User: The target is a SiaC family regulatory phosphoprotein domain-containing protein from Bacteroidota.

Target sequence: MEKVHILPTNKTPEYLLEPKGNIKIKGRAIDESRTGIPEQVMKWIDSYLLNPADSTEVVIALEFLNSFNTIVLTSILKKMTQLIQQRRKLHIKWYYEEDDVDIFDRGEYISTVIDIPIEFIKTENISDC

Starting nanobody, numbered sequentially along the chain: QVQLQESGGGLVQPGGSLRLSCAASGFDVDDIPMGWFRQAPGKEREFVAASYSRWDITNYADSVKGRFTISTDNAKNTVYLQMNSLNSGDTAVYYCAAGKNKNVVPSEPEFYAYWGQGTQVTVSS

A model of the two together, with the target as the first chain:
């Protein structure tokens, strides 16, 4: 299957989806319209889960994340947890800036809902992640 | 009843090695995130390494990557920090810590609930 790179906008994040098990979601997740992007990402994940890499790393580096897109991101990450049932490794890294309580709290919420550990990594500049 | 006891600190020459141990009682070390932190005189406590052995998670501060290794021995309920290629910047009191939330693997000390008393590591030239 092919690598997918969805370019960011001011309101939608960048997605980097690599079949070798490197996934990145970064930028700004504030658009509440029906862009079709979440559906495209979910389709890619469905195909990936048919023959996934032994280890999958998901990097979340969001400058902004509203409550609508927190639900969308939760759904994406929840589907990824199927890797655990397939006995594959899944590591989720959640980057946050020191004073961004909202980003941290949304990551903690997601970790509770999906019930797997998330690594929380403080960074001085989230756009460099 | 939860207790963490560090040992293995001491005086070492630059370029030398030490292995710190953190013996835990009252809980299983593979059931929650475990961390190593250090504090030099006049400085804030800083993150060194974290592990969550049940989930095969390890994470290191940039200043120690490639030189330090965190590991666990679940049979002894003990966490280790192997420190190689030590330099004077590594001089500090080293603390073992256990996380508050089993689903959060943090690098900040405020997210850890239980702490040992610390062990002194001194790198002198």

All structures and binding effects here are predictions from computer-modelled interfaces, not measurements.

The first trial is W55Y. The binder's W55, in CDR2, rests against target I84, I116 and P117. Would this be a gain or a loss for binding?

Expert: A predicted loss. Y55 keeps only P117 from that hydrophobic patch. Elsewhere, binder D56 and I57 settle against target K89 and H91, while binder V104 leaves target E108. The smaller ring's reduced coverage may matter in this particular sequence, though the contacts don't establish the cause. The starting design remains the parent sequence.

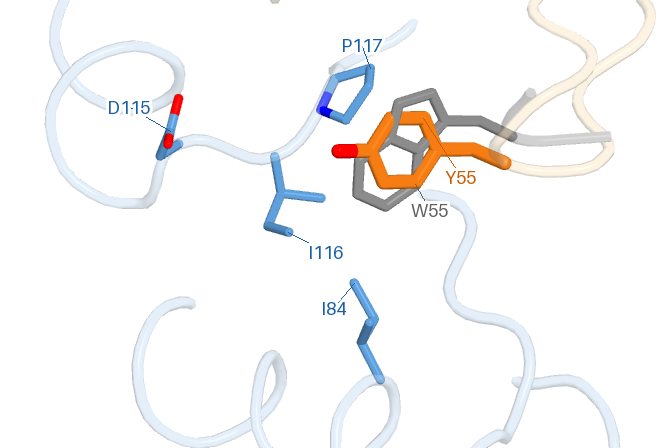
W55Y with target I84, D115, I116 and P117, showing the old side chain in gray, the new one in orange and target residues in blue. These views use one predicted model apiece and draw its polar contacts as dashes; only those that persist from model to model count as bonds in the text.

User: Binder D56, also in CDR2, forms a salt bridge with target K89 and a backbone hydrogen bond to H91. After D56E, how well does the nanobody bind?

Expert: Probably about as well as before. The longer E56 keeps the salt bridge but drops the hydrogen bond, and binder I57 and V104 lose touch with target P117 and E108, respectively. Preserving the negative charge may be enough here. The parent sequence stays.

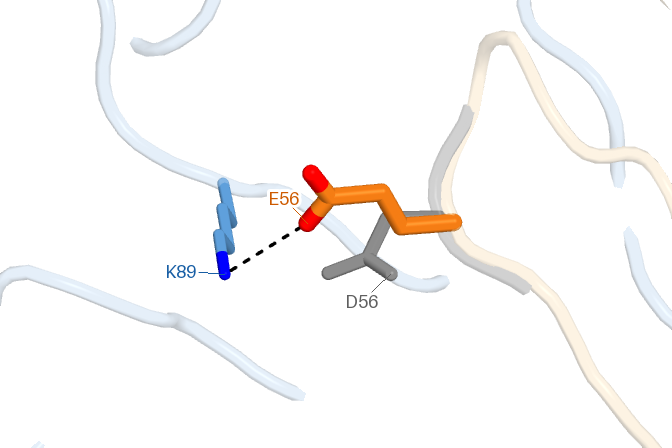
D56E beside target K89.

User: In CDR3, binder N103 lies against target S111 and I116, hydrogen-bonds to D115 and pairs backbone to backbone with I118. Characterise the effect of N103D.

Expert: Strongly unfavourable in the prediction, and no reliable bound arrangement emerges. Aspartate has nearly the shape of asparagine, but its side chain cannot donate a hydrogen bond and would plausibly be repelled by target D115. N103 is retained.

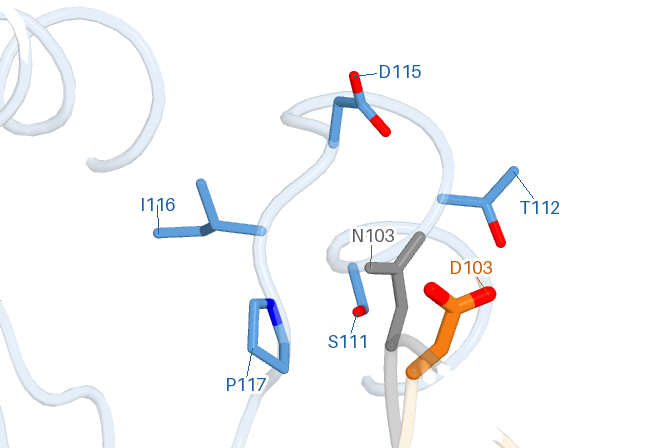
N103D with target S111, T112, D115, I116 and P117.

User: Back at binder W55, which covers target I84, I116 and P117, my colleague thinks W55V binds more poorly than the parent sequence. Is that true?

Expert: The prediction agrees, by a wide margin. The model cannot place this variant with confidence. Valine is hydrophobic, but it is probably too short to reach across the patch as an aromatic ring can. The replacement is dropped.

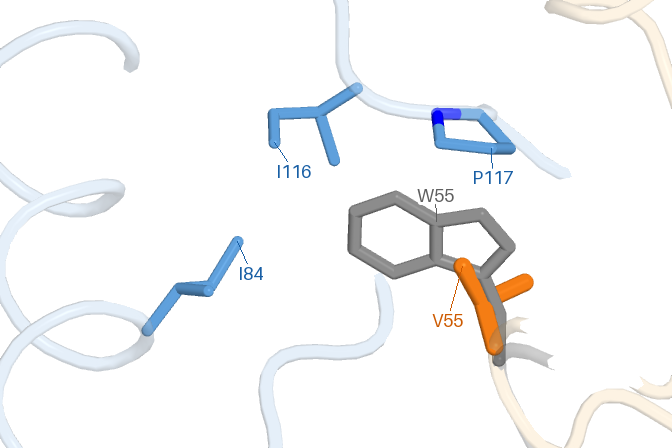
W55V with target I84, I116 and P117.

User: The binder's own E108, in CDR3, lies along target K122 and forms a salt bridge with it. Where does E108Q stand relative to the parent sequence?

Expert: Far behind in predicted binding, with no dependable model of the complex. Glutamine preserves the side chain's length while removing its charge, which suggests that attraction to K122 is an important anchor. The glutamate stays.

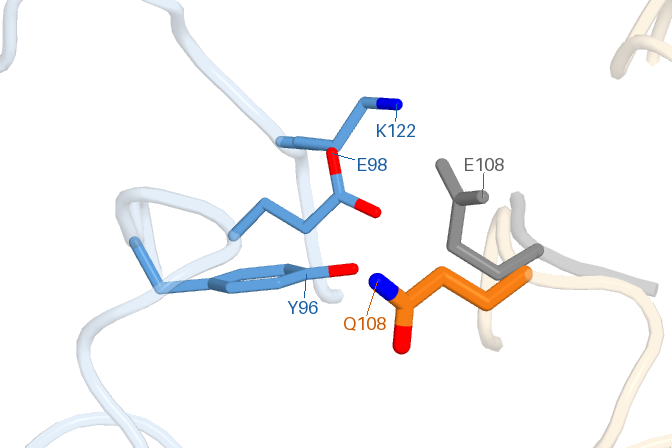
Binder E108Q with target Y96, E98 and K122.

User: Would N103F be a gain or a loss? It replaces the binder asparagine that meets target S111, D115, I116 and I118.

Expert: A loss, as modelled. F103 keeps the backbone pairing with I118, lies against S111, T112 and D115, and makes a backbone hydrogen bond to S111. Binder D56 and I57 also gain packing on target K89 and H91. However, the I116 contact and the hydrogen bond to D115 disappear. A large nonpolar ring seems to suit this partly polar site less well than a compact amide, so N103 remains.

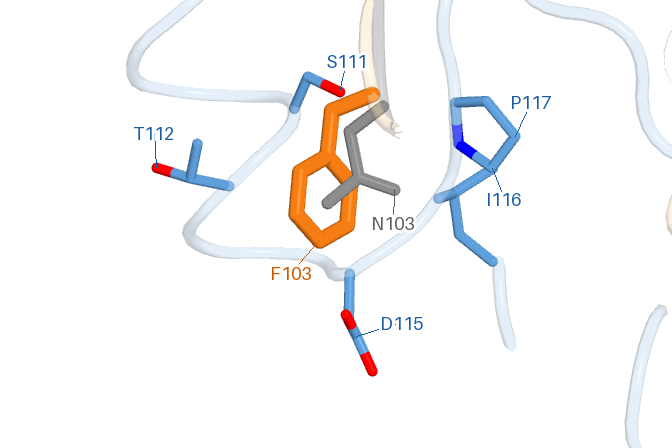
N103F with target S111, T112, D115, I116 and P117.

User: Binder T58, in CDR2, only grazes target E119. How well does the nanobody bind after T58R?

Expert: Probably much as before. Arginine could in principle pair with E119, but R58 makes no lasting contact with the target, and binder I57 slips off target P117. Position 58 appears to contribute little, and the parent sequence is unchanged.

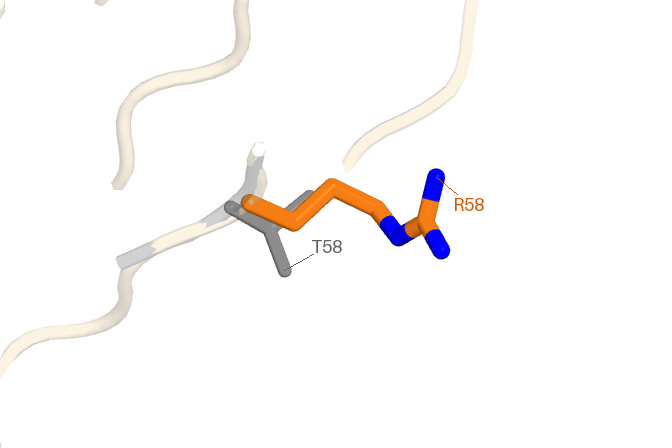
T58R, with no target residue near enough to be drawn.

User: Its neighbour in the binder, I57, sits against target P117 and E119. What is the effect of I57V?

Expert: Predicted binding suffers badly, and the variant has no trustworthy docked position. Valine is just one carbon smaller, so isoleucine's extra reach may help seat CDR2, although the contacts hardly explain so large an effect. I57 is kept.

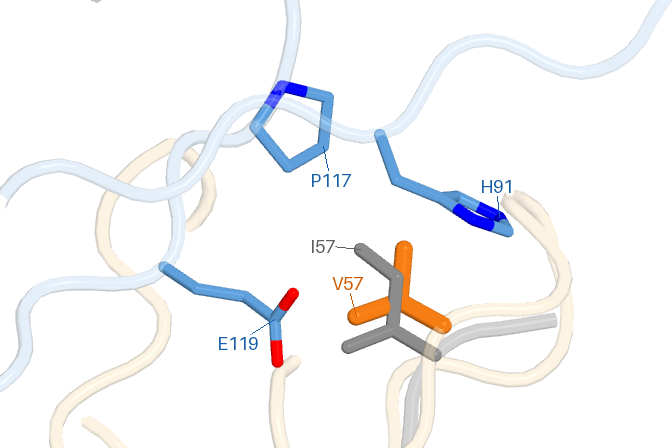
I57V with target H91, P117 and E119.

User: My colleague expects N103Q to bind more poorly than the parent sequence, where the binder's asparagine fits among target S111, D115, I116 and I118. Is that so?

Expert: Yes, far more poorly according to the model, which finds no convincing complex. Glutamine offers the same amide on a longer arm, perhaps misplacing it in this polar site. Since phenylalanine can still dock, size alone is not the explanation. Asparagine's particular combination of length and chemistry seems preferred, and it stays.

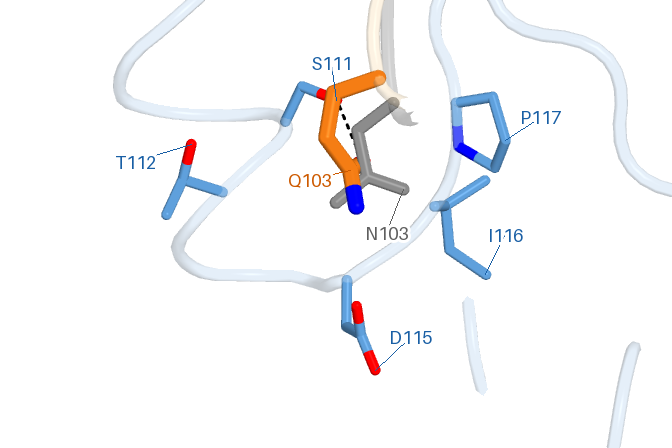
N103Q with target S111, T112, D115, I116 and P117.

User: Binder V104, in CDR3, touches target E108 on a helix and F120 on a strand. Where does V104A stand against the parent sequence?

Expert: Behind it in the prediction. A104 still meets F120 but no longer reaches E108, and binder I57 and V105 lose their packing on target P117 and I118, respectively. A lone methyl group probably fills too little of the space between helix and strand. V104 is retained.

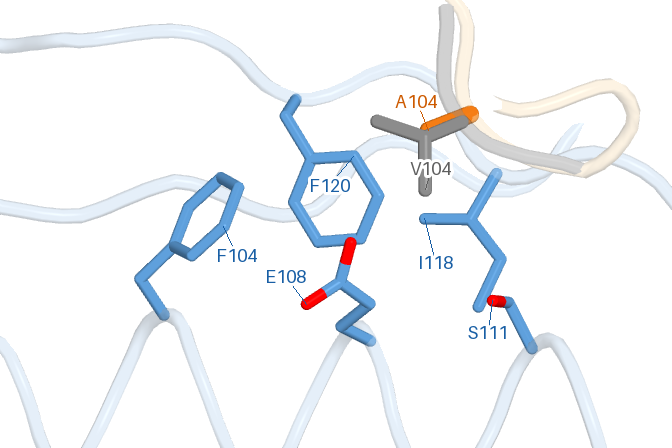
V104A with target F104, E108, S111, I118 and F120.

User: Binder P106, in CDR3, makes only glancing contact with target F120. Is P106S a gain or a loss?

Expert: A large predicted gain. S106 also just brushes F120, while binder D56 loses its hydrogen bond to target H91 and binder I57 leaves P117 and E119. These contacts don't explain the improvement. One possibility is that removing proline's rigid ring lets CDR3 settle more comfortably along the target strand. The P106S variant becomes the parent sequence.

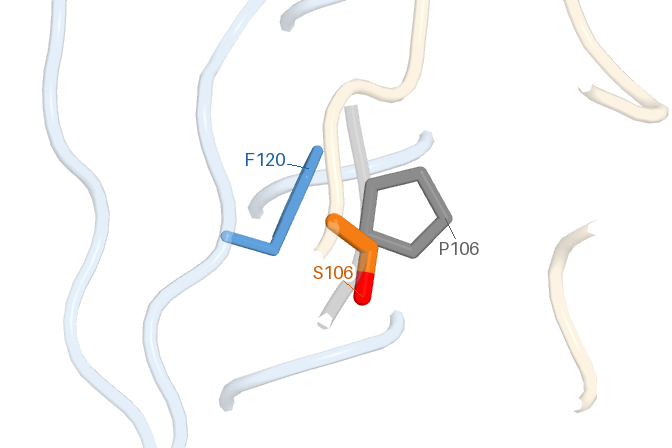
P106S beside target F120.

User: With binder S106 scarcely touching target F120, how well does the nanobody bind after S106Y?

Expert: Probably far less well. Y106 reaches target F104 and hydrogen-bonds to target E108, but the salt bridge between binder K102 and target D115 is lost. Accommodating the bulky ring may displace the rest of CDR3, costing more than the new contacts return. Serine stays.

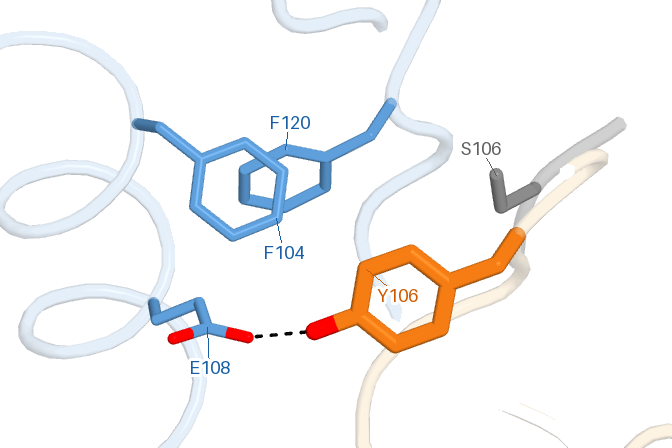
S106Y with target F104, E108 and F120.

User: Characterise E108F, which replaces the binder glutamate that packs and pairs with target K122.

Expert: Very unfavourable, as computed, with no credible binding arrangement. An aromatic ring can lie against a lysine, but it cannot form a salt bridge. Together with E108Q, this points to a need for negative charge here, so E108 remains.

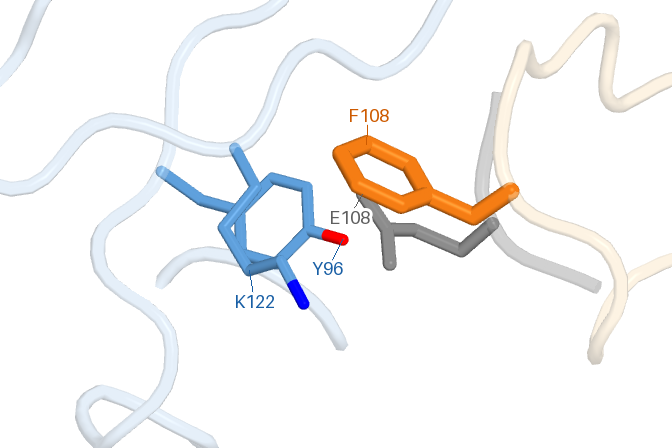
Binder E108F with target Y96 and K122.

User: In the parent sequence, binder N101 in CDR3 has only marginal contact with target E108. Is my colleague right that N101R binds more poorly?

Expert: No, predicted binding is comparable. R101 forms a salt bridge with target E108, and binder N103 shifts its packing from target S111 to I116 and P117. The new charge pair may only just repay the cost of shedding water and holding a long side chain still. The replacement is not carried forward.

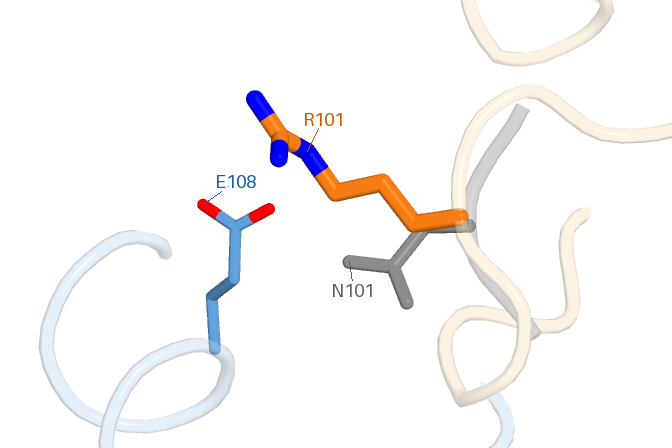
N101R beside target E108.

User: Binder N59, in CDR2, now hydrogen-bonds to target E119. Where does N59F stand relative to the parent sequence?

Expert: Behind it, by the model's estimate. F59 rests against E119 in place of the hydrogen bond. The broad, flat ring may fit this spot too awkwardly to make up for that exchange. The parent sequence is unchanged.

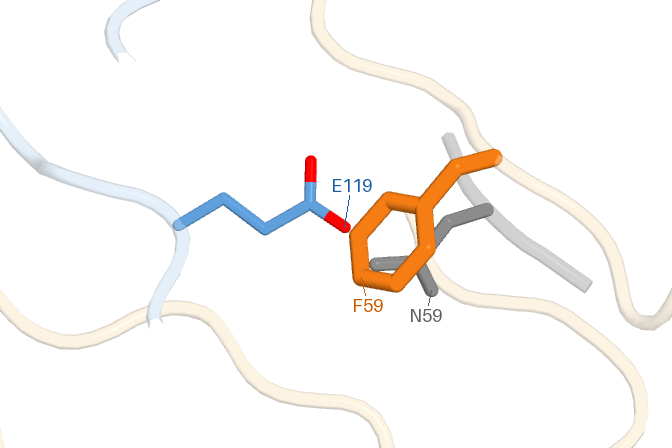
N59F beside target E119.

User: Would N59I, replacing that same hydrogen bond partner of target E119, be a gain or a loss?

Expert: A predicted gain. I59 also packs against E119, while binder N103 trades its hydrogen bond to target D115 for a backbone one to S111. Because phenylalanine and isoleucine both give up the polar contact, shape probably separates them: the smaller, branched chain may fit better along the glutamate's carbon stem. The parent sequence now carries N59I/P106S.

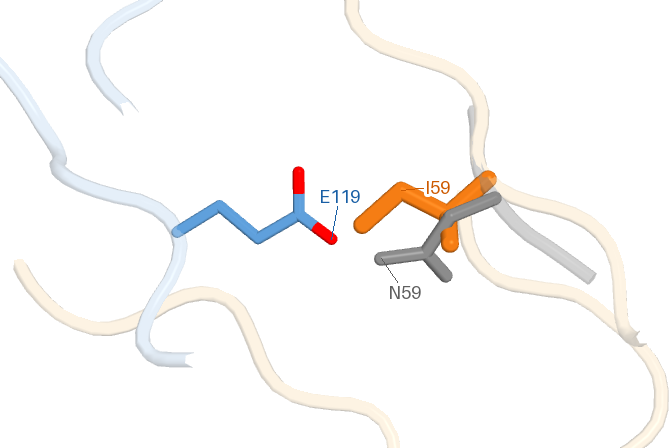
N59I beside target E119.

User: Binder V104 currently rests on target F120. After V104K, how well does the nanobody bind?

Expert: Probably about equally well. K104 keeps F120 and adds packing and a salt bridge with target E108. Binder S106 gains a hydrogen bond to the F120 backbone, and binder F111 reaches F120 too. Against that, binder N101 and N103 lose hydrogen bonds to target E108 and S111, respectively. The changes seem to cancel, with lysine's carbon chain supplying the bulk that alanine lacks. V104 stays.

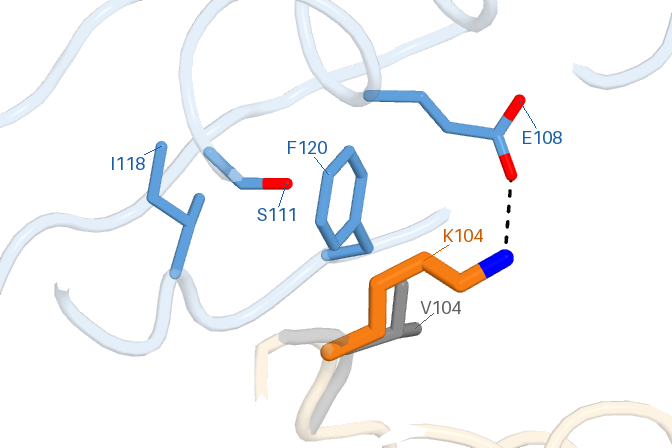
V104K with target E108, S111, I118 and F120.

User: Binder W55 still covers target I84, I116 and P117. Characterise the effect of W55Y in the present parent sequence.

Expert: Favourable: predicted binding improves. Y55 gives up I84 but this time holds both I116 and P117, while binder N103 loses its backbone hydrogen bond to target S111. The same replacement is a predicted loss in the starting design, so its effect depends on context. N59I and P106S may seat the nanobody so that tyrosine keeps I116, though neither can be credited alone. W55Y is carried forward.

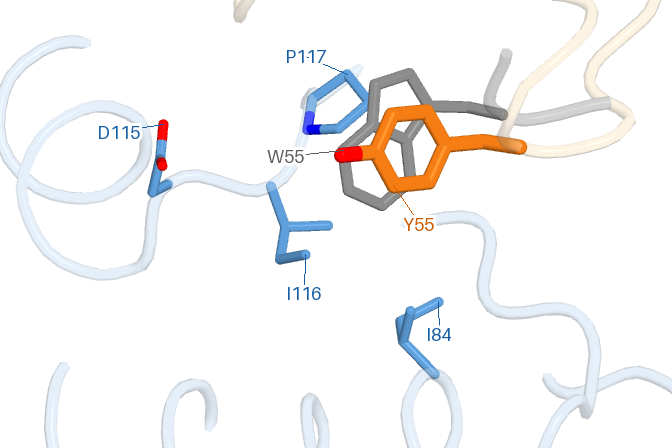
W55Y with target I84, D115, I116 and P117.

User: Which design is best overall, and what does this target want from a binder?

Expert: The best is W55Y/N59I/P106S, predicted to bind far better than the starting design, with a confidently modelled interface.

Final sequence: QVQLQESGGGLVQPGGSLRLSCAASGFDVDDIPMGWFRQAPGKEREFVAASYSRYDITIYADSVKGRFTISTDNAKNTVYLQMNSLNSGDTAVYYCAAGKNKNVVSSEPEFYAYWGQGTQVTVSS

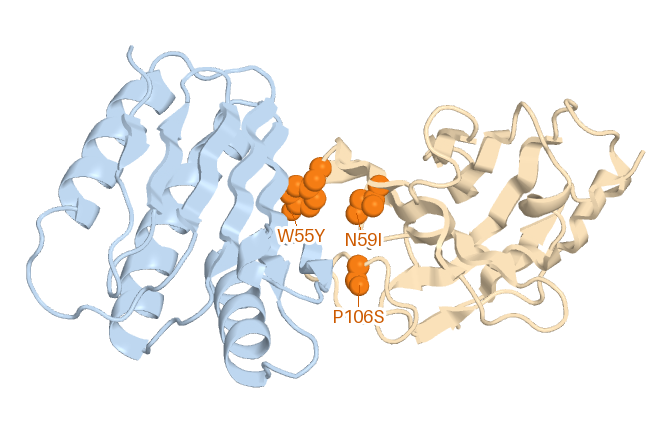
The whole final complex, with the target pale blue, the binder pale orange and side chains that differ from the start as orange spheres.

The predictions favour a binder that follows the target's loop and strand from D115 to K122. In CDR3, N103 pairs its backbone with target I118, and V105 with I118 and F120. Binder V104 and F111 cover target F120 and F104, respectively. Charge pairs flank this core: binder E108 with target K122, K102 with D115, and D56 with K89. In CDR2, Y52 and Y55 lie over target P117, with Y55 also reaching I116, while I57 meets H91 and I59 meets E119.

The favoured side chains are asparagine at binder position 103, a negative charge at 108, a small serine at 106 and isoleucine at 57 and 59. Position 55 prefers an aromatic ring, with the choice depending on the surrounding sequence. Position 104 wants more bulk than alanine, and 56 accepts either acidic residue.

The predictions argue against neutralising binder E108, replacing N103 even with close relatives, shrinking 55 or 57 to valine, or putting large rings at 59 or 106. Extra salt bridges to target E108 bring no clear predicted benefit, so a well-seated loop appears to matter more than added contacts.